Interviewer: The target is the bacterial phosphate uptake regulator PhoU: MAVDLRVIIAVLKINNDLERIGDLAVAIAERAASLSTVREISLPFDFGRMSGRVQEMLRKSLDALVQWNIGLANDVCSLDDEVDEENRAMYRNVREAILQHPDHSEQLLGGLSVSRYLERIADHATNIAEDVIYLISGSIVRHSMYEDDKFRPVELSEIN

The starting design is this 82-residue minibinder: RRRRRRRDEDDEEEEEEDDEELDEFLDLFADLAEKLENPNPGNPELAKELLEKFGFSKEILRKLGRRIFRREQRRIKRKLRR

The two are predicted to dock like this:
């Protein structure tokens, strides 16, 4: 009972994370479309690197679920830790750039919005990875209990 | 048995479809990132194309989530039969 409920709850949470990731991807596309209507400037963002990291995290988080691979899930959490300081530095750099070039503020704030949406997708991938860790860790404990005859629980089929 | 083999084949087929859908989403996402690095100002057709493509990405991820949910439900049911 408790393990089955934990699995159902985790899968529902993962599906909610996927829905939010889809919403954020649309928000990024909306911001990209808005940026295409204003004067182009050189933006202080490495969107290729940011996007590549997000893609790696999302792939690994879902692969960890499919494969029940805690190592992949832990990799996702480690990648998230690396992103946080870069994001703080980027925010400071954008603020400084706006102060130096106020006429670029629309483009700079637009790029910052994309960057924040990418960070939120990474956060959702980390949530998925954490749910996978929760599932696997609980499965290991339950499996150990079943292998110890003292702790064999009554199965649901026996109750019904 | 033949019915049991078909159920196993259905699970394997769904896992392959999940990989394909995730690959499709990630390809769209990589395309978005490339366009952000090389913007083409004043191209409203590009903006429309991006918004249409990413409307598909939400449906792709919803479909993936529904398949994951159904797969885990079947796994739970198989465990309960034991």
């Amino acid at each position: 009972m408790a393990v089955d409920l934990r699995v159902i709850i985790a899968v529902l949470k993962i599906n909610n994370d996927l829905e939010r990731i889809g919403d954020l991807a649309v928000a990024i596309a909306e911001r990209a479309a808005s940026l295409s209507t204003v004067r182009e400037i050189s933006l202080p963002f490495d969107f290729g690197r940011m996007s590549g990291r997000v893609q790696e995290m999302l792939r690994k988080s879902l692969d960890a679920l499919v494969q029940w691979n805690i190592g992949l899930a832990n990799d996702v959490c480690s990648l998230d830790d690396e992103v946080d300081e870069e994001n703080r530095a980027m925010y400071r750099n954008v603020r400084e750039a706006i102060l130096q070039h106020p006429d670029h503020s629309e483009q700079l704030l637009g790029g910052l919005s994309v960057s924040r949406y990418l960070e939120r997708i990474a956060d959702h991938a980390t949530n998925i990875a954490e749910d996978v860790i929760y599932l696997i860790s609980g499965s290991i404990v339950r499996h150990s209990m079943y292998e110890d005859d003292k702790f064999r629980p009554v199965e649901l089929s026996e109750i019904n | 048995r033949r019915r049991r083999r078909r159920r196993d084949e259905d699970d394997e087929e769904e896992e392959e479809e999940d990989d394909e859908e995730l690959d499709e989403f990630l390809d769209l996402f990589a395309d978005l990132a490339e366009k952000l690095e090389n913007p083409n100002p004043g191209n409203p057709e590009l903006a429309k194309e991006l918004l249409e493509k990413f409307g598909f990405s939400k449906e792709i991820l919803r479909k993936l989530g529904r398949r994951i949910f159904r797969r885990e439900q079947r796994r739970i049911k198989r465990k309960l039969r034991r």

Designer: Every structure and every effect on binding here is computed, not measured.

Interviewer: What happens when the binder's Leu22 goes to Tyr?

Designer: The variant ranks worse, so the starting design remains the parent. Position 22 is in the first helix, but neither version has a reliable placement on the target, so contacts cannot explain the difference.

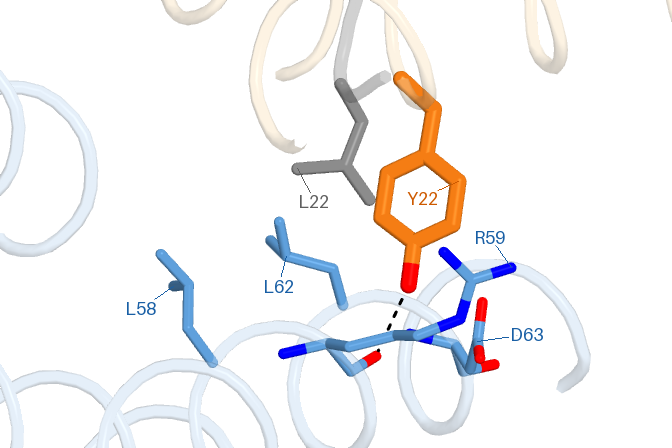
Leu22 to Tyr near target Leu58, Arg59, Leu62 and Asp63, with the old side chain gray, the new one orange and target residues blue. In every panel, a dashed line is a polar contact in that particular model; the text follows the consensus of the predictions, so the two can differ.

Interviewer: And Leu32 to Phe with Leu36 to Asp, in the same helix?

Designer: Predicted affinity falls, and both are dropped. One adds bulk and the other replaces a hydrophobic side chain with a charge, but the pose stays uncertain and neither can be singled out.

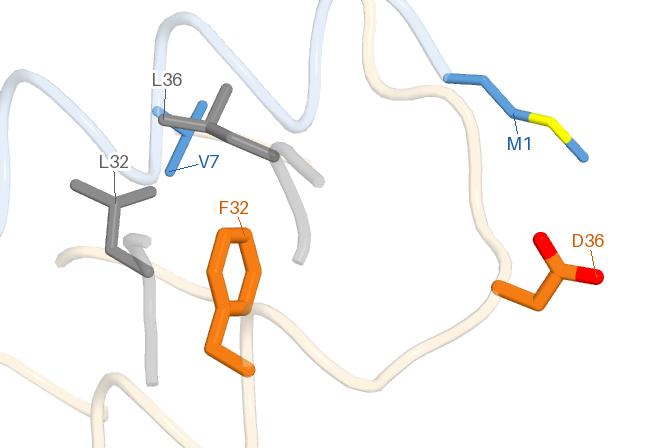
Leu32 to Phe and Leu36 to Asp, with the old binder overlaid on the new pose and target Met1 and Val7 drawn.

Interviewer: What about Phe25 to Gln?

Designer: This is expected to be a weaker binder, so Phe25 stays. Losing an aromatic ring from the first helix may cost hydrophobic packing, though there is still no trustworthy pose to check that against.

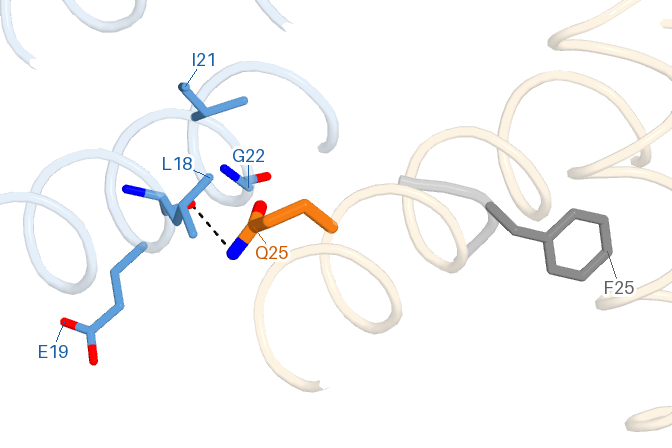
Phe25 to Gln, with the old binder overlaid on the new pose, beside target Leu18, Glu19, Ile21 and Gly22.

Interviewer: One helical turn along, Phe29 to Leu?

Designer: It ranks better and becomes the parent. The binder now has a defined placement, with Leu29 lightly brushing target Ile28, Ser51, Val54, Gln55 and Leu118. The smaller side chain may let the helix settle against this largely hydrophobic patch.

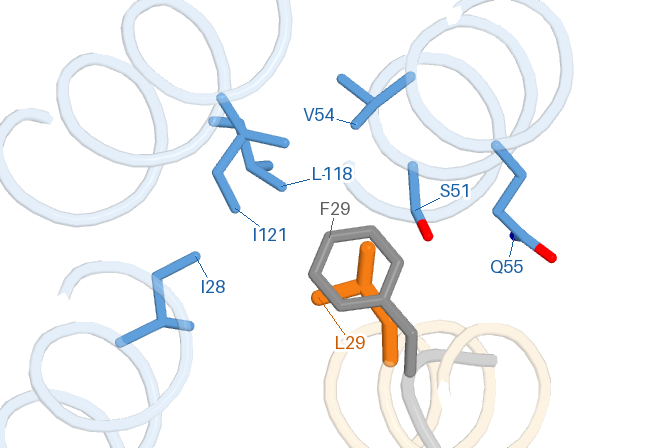
Phe29 to Leu among target Ile28, Ser51, Val54, Gln55, Leu118 and Ile121.

Interviewer: How does Leu26 to Asn do alongside Pro41 to Arg?

Designer: Predicted affinity increases, and both are carried forward. Leu26 lies against target Gln55 and Arg59, whereas the polar Asn keeps only Gln55. At the start of the second helix, Pro41 grazes target Ser36 and Glu40, and Arg grazes just Glu40. Binder Leu51 also gains packing on target Ala33. This variant alone cannot say which mutation matters.

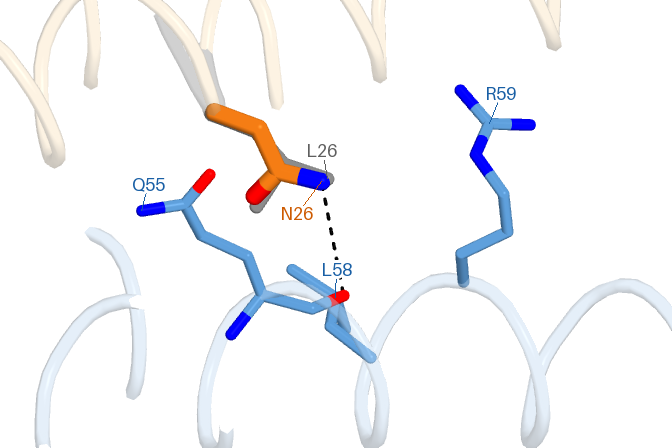
Leu26 to Asn beside target Gln55, Leu58 and Arg59.

Interviewer: What if Arg41 goes back to Pro?

Designer: The ranking is about the same, and the parent keeps Arg. Pro rests more closely against target Glu40, to no evident benefit. That points to Asn26 as the source of the previous gain.

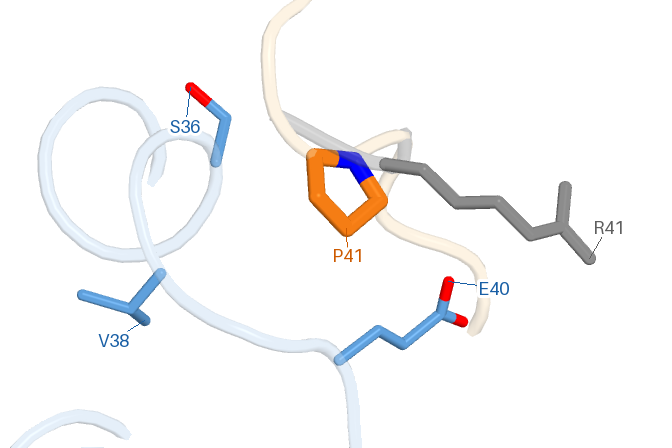
Arg41 to Pro near target Ser36, Val38 and Glu40.

Interviewer: And Lys58 to Pro, within the second helix?

Designer: Predicted affinity falls sharply, so Lys58 stays. Lysine lies across target Gly22 and Val26 and forms a salt bridge with target Asp23; with proline, the pose becomes unreliable. Proline removes the charge and tends to break helices, and either could be responsible.

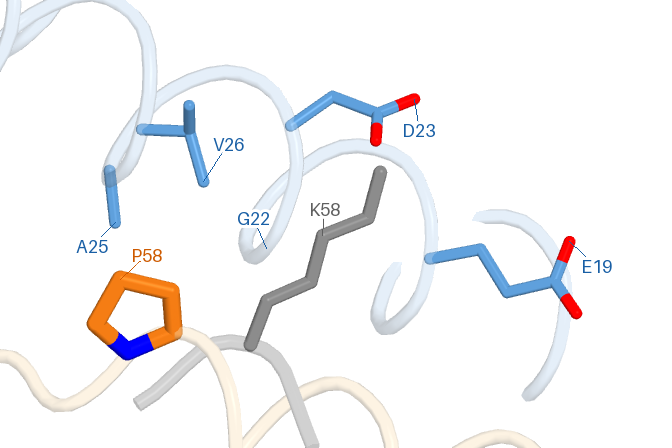
Lys58 to Pro facing target Glu19, Gly22, Asp23, Ala25 and Val26.

Interviewer: Farther down that helix, Phe69 to Val?

Designer: This one is expected to be a stronger binder, and it is the new parent. Phe contacts target Ile8, Val11 and Leu12, while Val trades Ile8 for Asn15. A compact hydrophobic group seems to sit better on this target helix, even though binder Gly65 loses its backbone hydrogen bond to target Asn15.

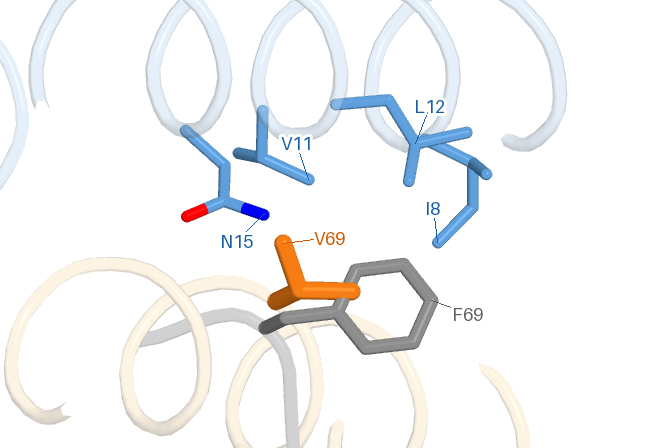
Phe69 to Val against target Ile8, Val11, Leu12 and Asn15.

Interviewer: What does Ala30 to Thr do in the first helix?

Designer: Predicted affinity is essentially unchanged, and Ala stays. Ala only skims target Ser51 and Gln55, whereas Thr hydrogen-bonds to Gln55. However, binder Asn26 swaps its bond to the backbone of that glutamine for one made by its own backbone, and binder Asp19 loses a backbone bond to target Arg59. The gains and losses may cancel.

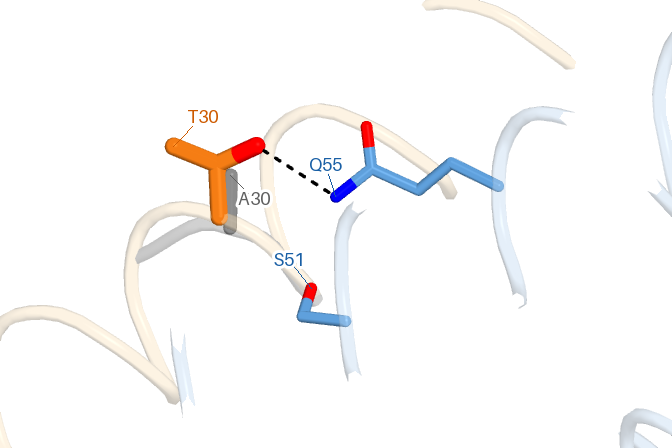
Ala30 to Thr beside target Ser51 and Gln55.

Interviewer: And Arg41 to Gln together with Ile68 to Met?

Designer: The pair ranks about level with the parent and is not kept. Gln gives up the salt bridge that Arg41 makes with target Glu40 in this parent. In the second helix, Ile68 sits firmly on target Val11, while Met spreads faint contacts over target Val11, Ile14, Leu18, Leu62 and Leu65. That salt bridge again looks dispensable.

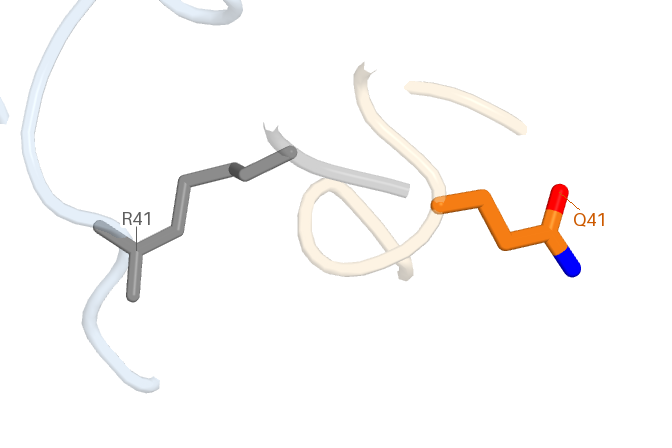
Arg41 to Gln, with the old binder overlaid on the new pose and no target residue near enough to draw.

Interviewer: How about Asn26 to Gln?

Designer: It ranks far worse, so Asn stays. Gln preserves the packing on target Gln55 and the hydrogen bond to its backbone, and even adds a bond to target Arg59. Yet binder Glu15 comes off target Val66, and the backbones of binder Asp19 and Leu29 lose bonds to target Arg59 and Ser51. The extra methylene may push the first helix out of place.

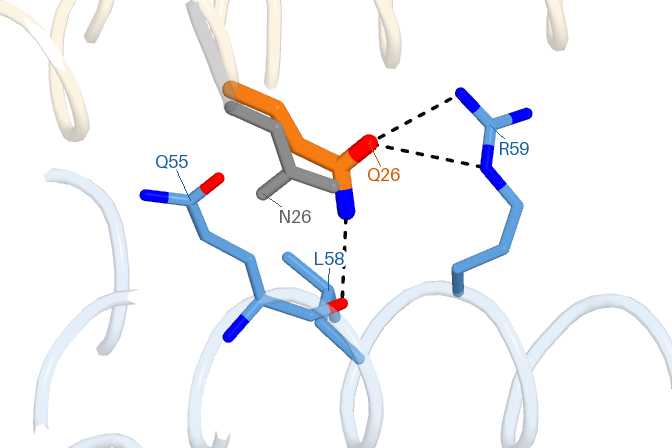
Asn26 to Gln beside target Gln55, Leu58 and Arg59.

Interviewer: What comes of Asp19 to Tyr with Lys35 to Ile, both in the first helix?

Designer: Predicted affinity rises, and both enter the parent. Asp19 has a salt bridge and a backbone hydrogen bond to target Arg59, but sits near the like charge of target Asp63. Tyr removes that repulsion, hydrogen-bonds to Asp63, and packs along it and target Arg59, Leu62 and Val66. Binder Asp18 and Ile68 gain packing on target Leu62 and Leu65, while the Arg41 salt bridge goes. Position 35 has no lasting target contact either way, so Tyr is the likelier cause, though it is not tested alone.

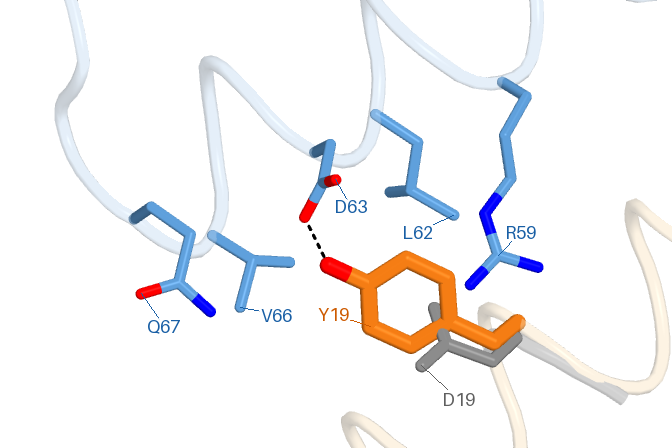
Asp19 to Tyr among target Arg59, Leu62, Asp63, Val66 and Gln67.

Interviewer: And Asn40 to Gly, in the loop between the helices?

Designer: This is expected to be a much weaker binder, and Asn is retained. Asn just grazes target Glu40, and Gly grazes target Val38 and Glu40, which hardly explains the drop. Glycine might make the loop too flexible.

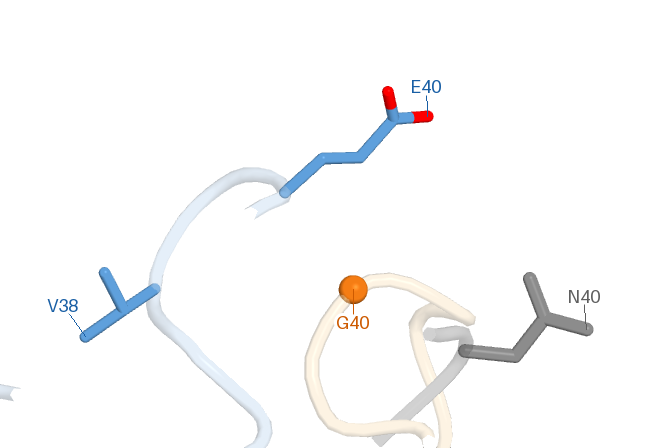
Asn40 to Gly, with the old binder overlaid on the new pose, near target Val38 and Glu40.

Interviewer: What about Glu15 to Asp with Leu29 back to Phe?

Designer: Predicted affinity decreases, so the parent stands. Either acid at position 15 rests on target Val66. Phe29 gives up Leu's contacts with target Ser51 and Gln55 for target Ala25 and Phe47, and the pose shifts. Some new contacts form, but binder Asp18 and Leu22 leave target Leu62, and Asn26 loses its hydrogen bond. This fits the earlier preference for Leu29, although Asp15 may contribute.

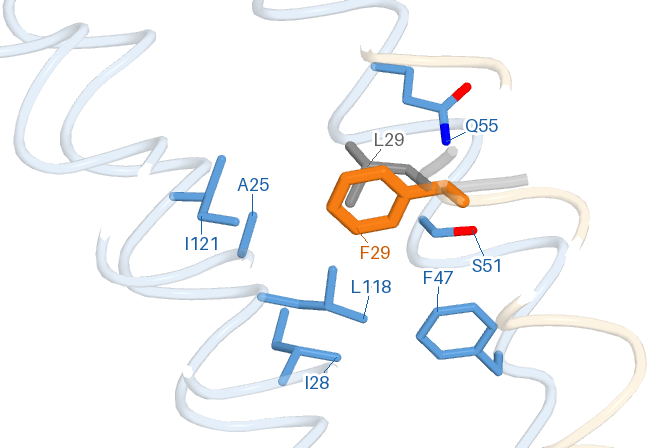
Leu29 to Phe among target Ala25, Ile28, Phe47, Ser51, Gln55, Leu118 and Ile121.

Interviewer: And Arg2 to Met, at the N-terminus?

Designer: The ranking hardly moves, and Arg stays. Neither side chain holds a steady contact with the target. Elsewhere, binder Arg62 loses its salt bridge to target Glu19, apparently at little cost.

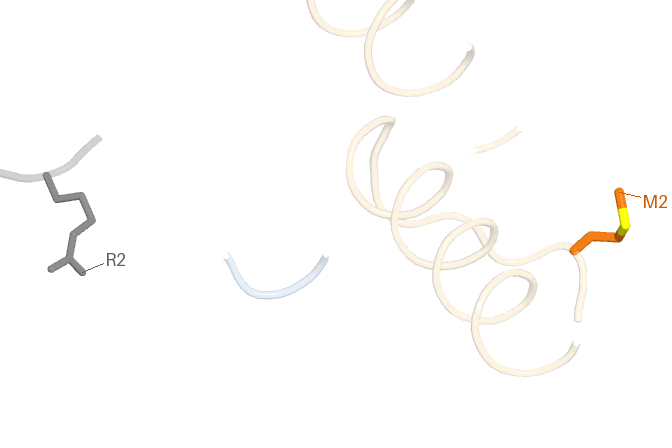
Arg2 to Met, with the old binder overlaid on the new pose and no target residue within drawing range.

Interviewer: How do Pro44 to Leu and Phe54 to Met fare in the second helix?

Designer: The variant ranks better, and both are kept. Pro44 has no stable target contact, whereas Leu reaches target Ser36 and Thr37. Phe54 lies on target Ala25 and Ala29, and the more flexible Met on Ala25 and Val26. Binder Pro39 gains target Leu35 and Leu43, Leu29 moves from target Ser51 and Gln55 to Leu118, and binder Leu64 leaves target Leu18. Better packing around the loop is a plausible reason, but the credit cannot be divided.

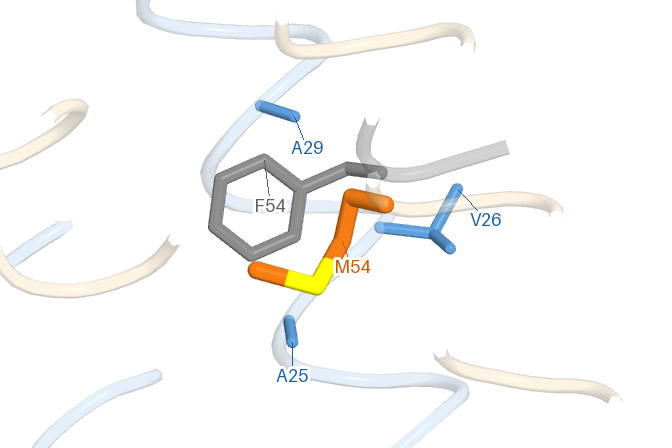
Phe54 to Met against target Ala25, Val26 and Ala29.

Interviewer: Which design is best overall?

Designer: That last variant, which ranks far better than the start and has a confidently predicted interface. It carries Tyr19, Asn26, Leu29, Ile35, Arg41, Leu44, Met54 and Val69: RRRRRRRDEDDEEEEEEDYEELDEFNDLLADLAEILENPNRGNLELAKELLEKMGFSKEILRKLGRRIVRREQRRIKRKLRR

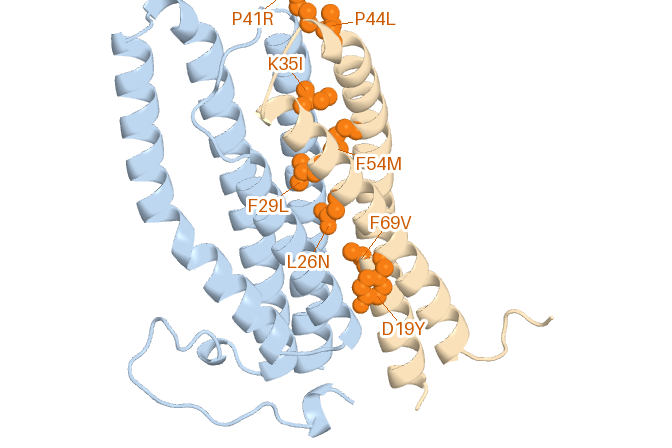
The final complex, with the target pale blue, the binder pale orange and side chains that differ from the start as orange spheres.

Interviewer: So what does this target want from a binder?

Designer: The predictions favor two helices with closely fitting hydrophobic faces. On the first, binder Leu22, Phe25, Leu29 and Leu36 cover target Leu62, Leu58, Leu118 and Phe47. Position 26 favors a short, polar Asn that bonds to the backbone of target Gln55, and position 19 appears to suit Tyr beside target Asp63.

On the second helix, they favor a compact Val69 against target Val11 and Leu12, and Lys58 paired with target Asp23. Leu44 on target Ser36 and Thr37 and Met54 on target Ala25 and Val26 are supported only as a pair. Position 41 is tolerant.

They disfavor Phe at 29 or 69, Gln at 26, Pro at 58 and Gly at 40. An added hydrogen bond brings no predicted gain here when neighboring contacts are lost with it.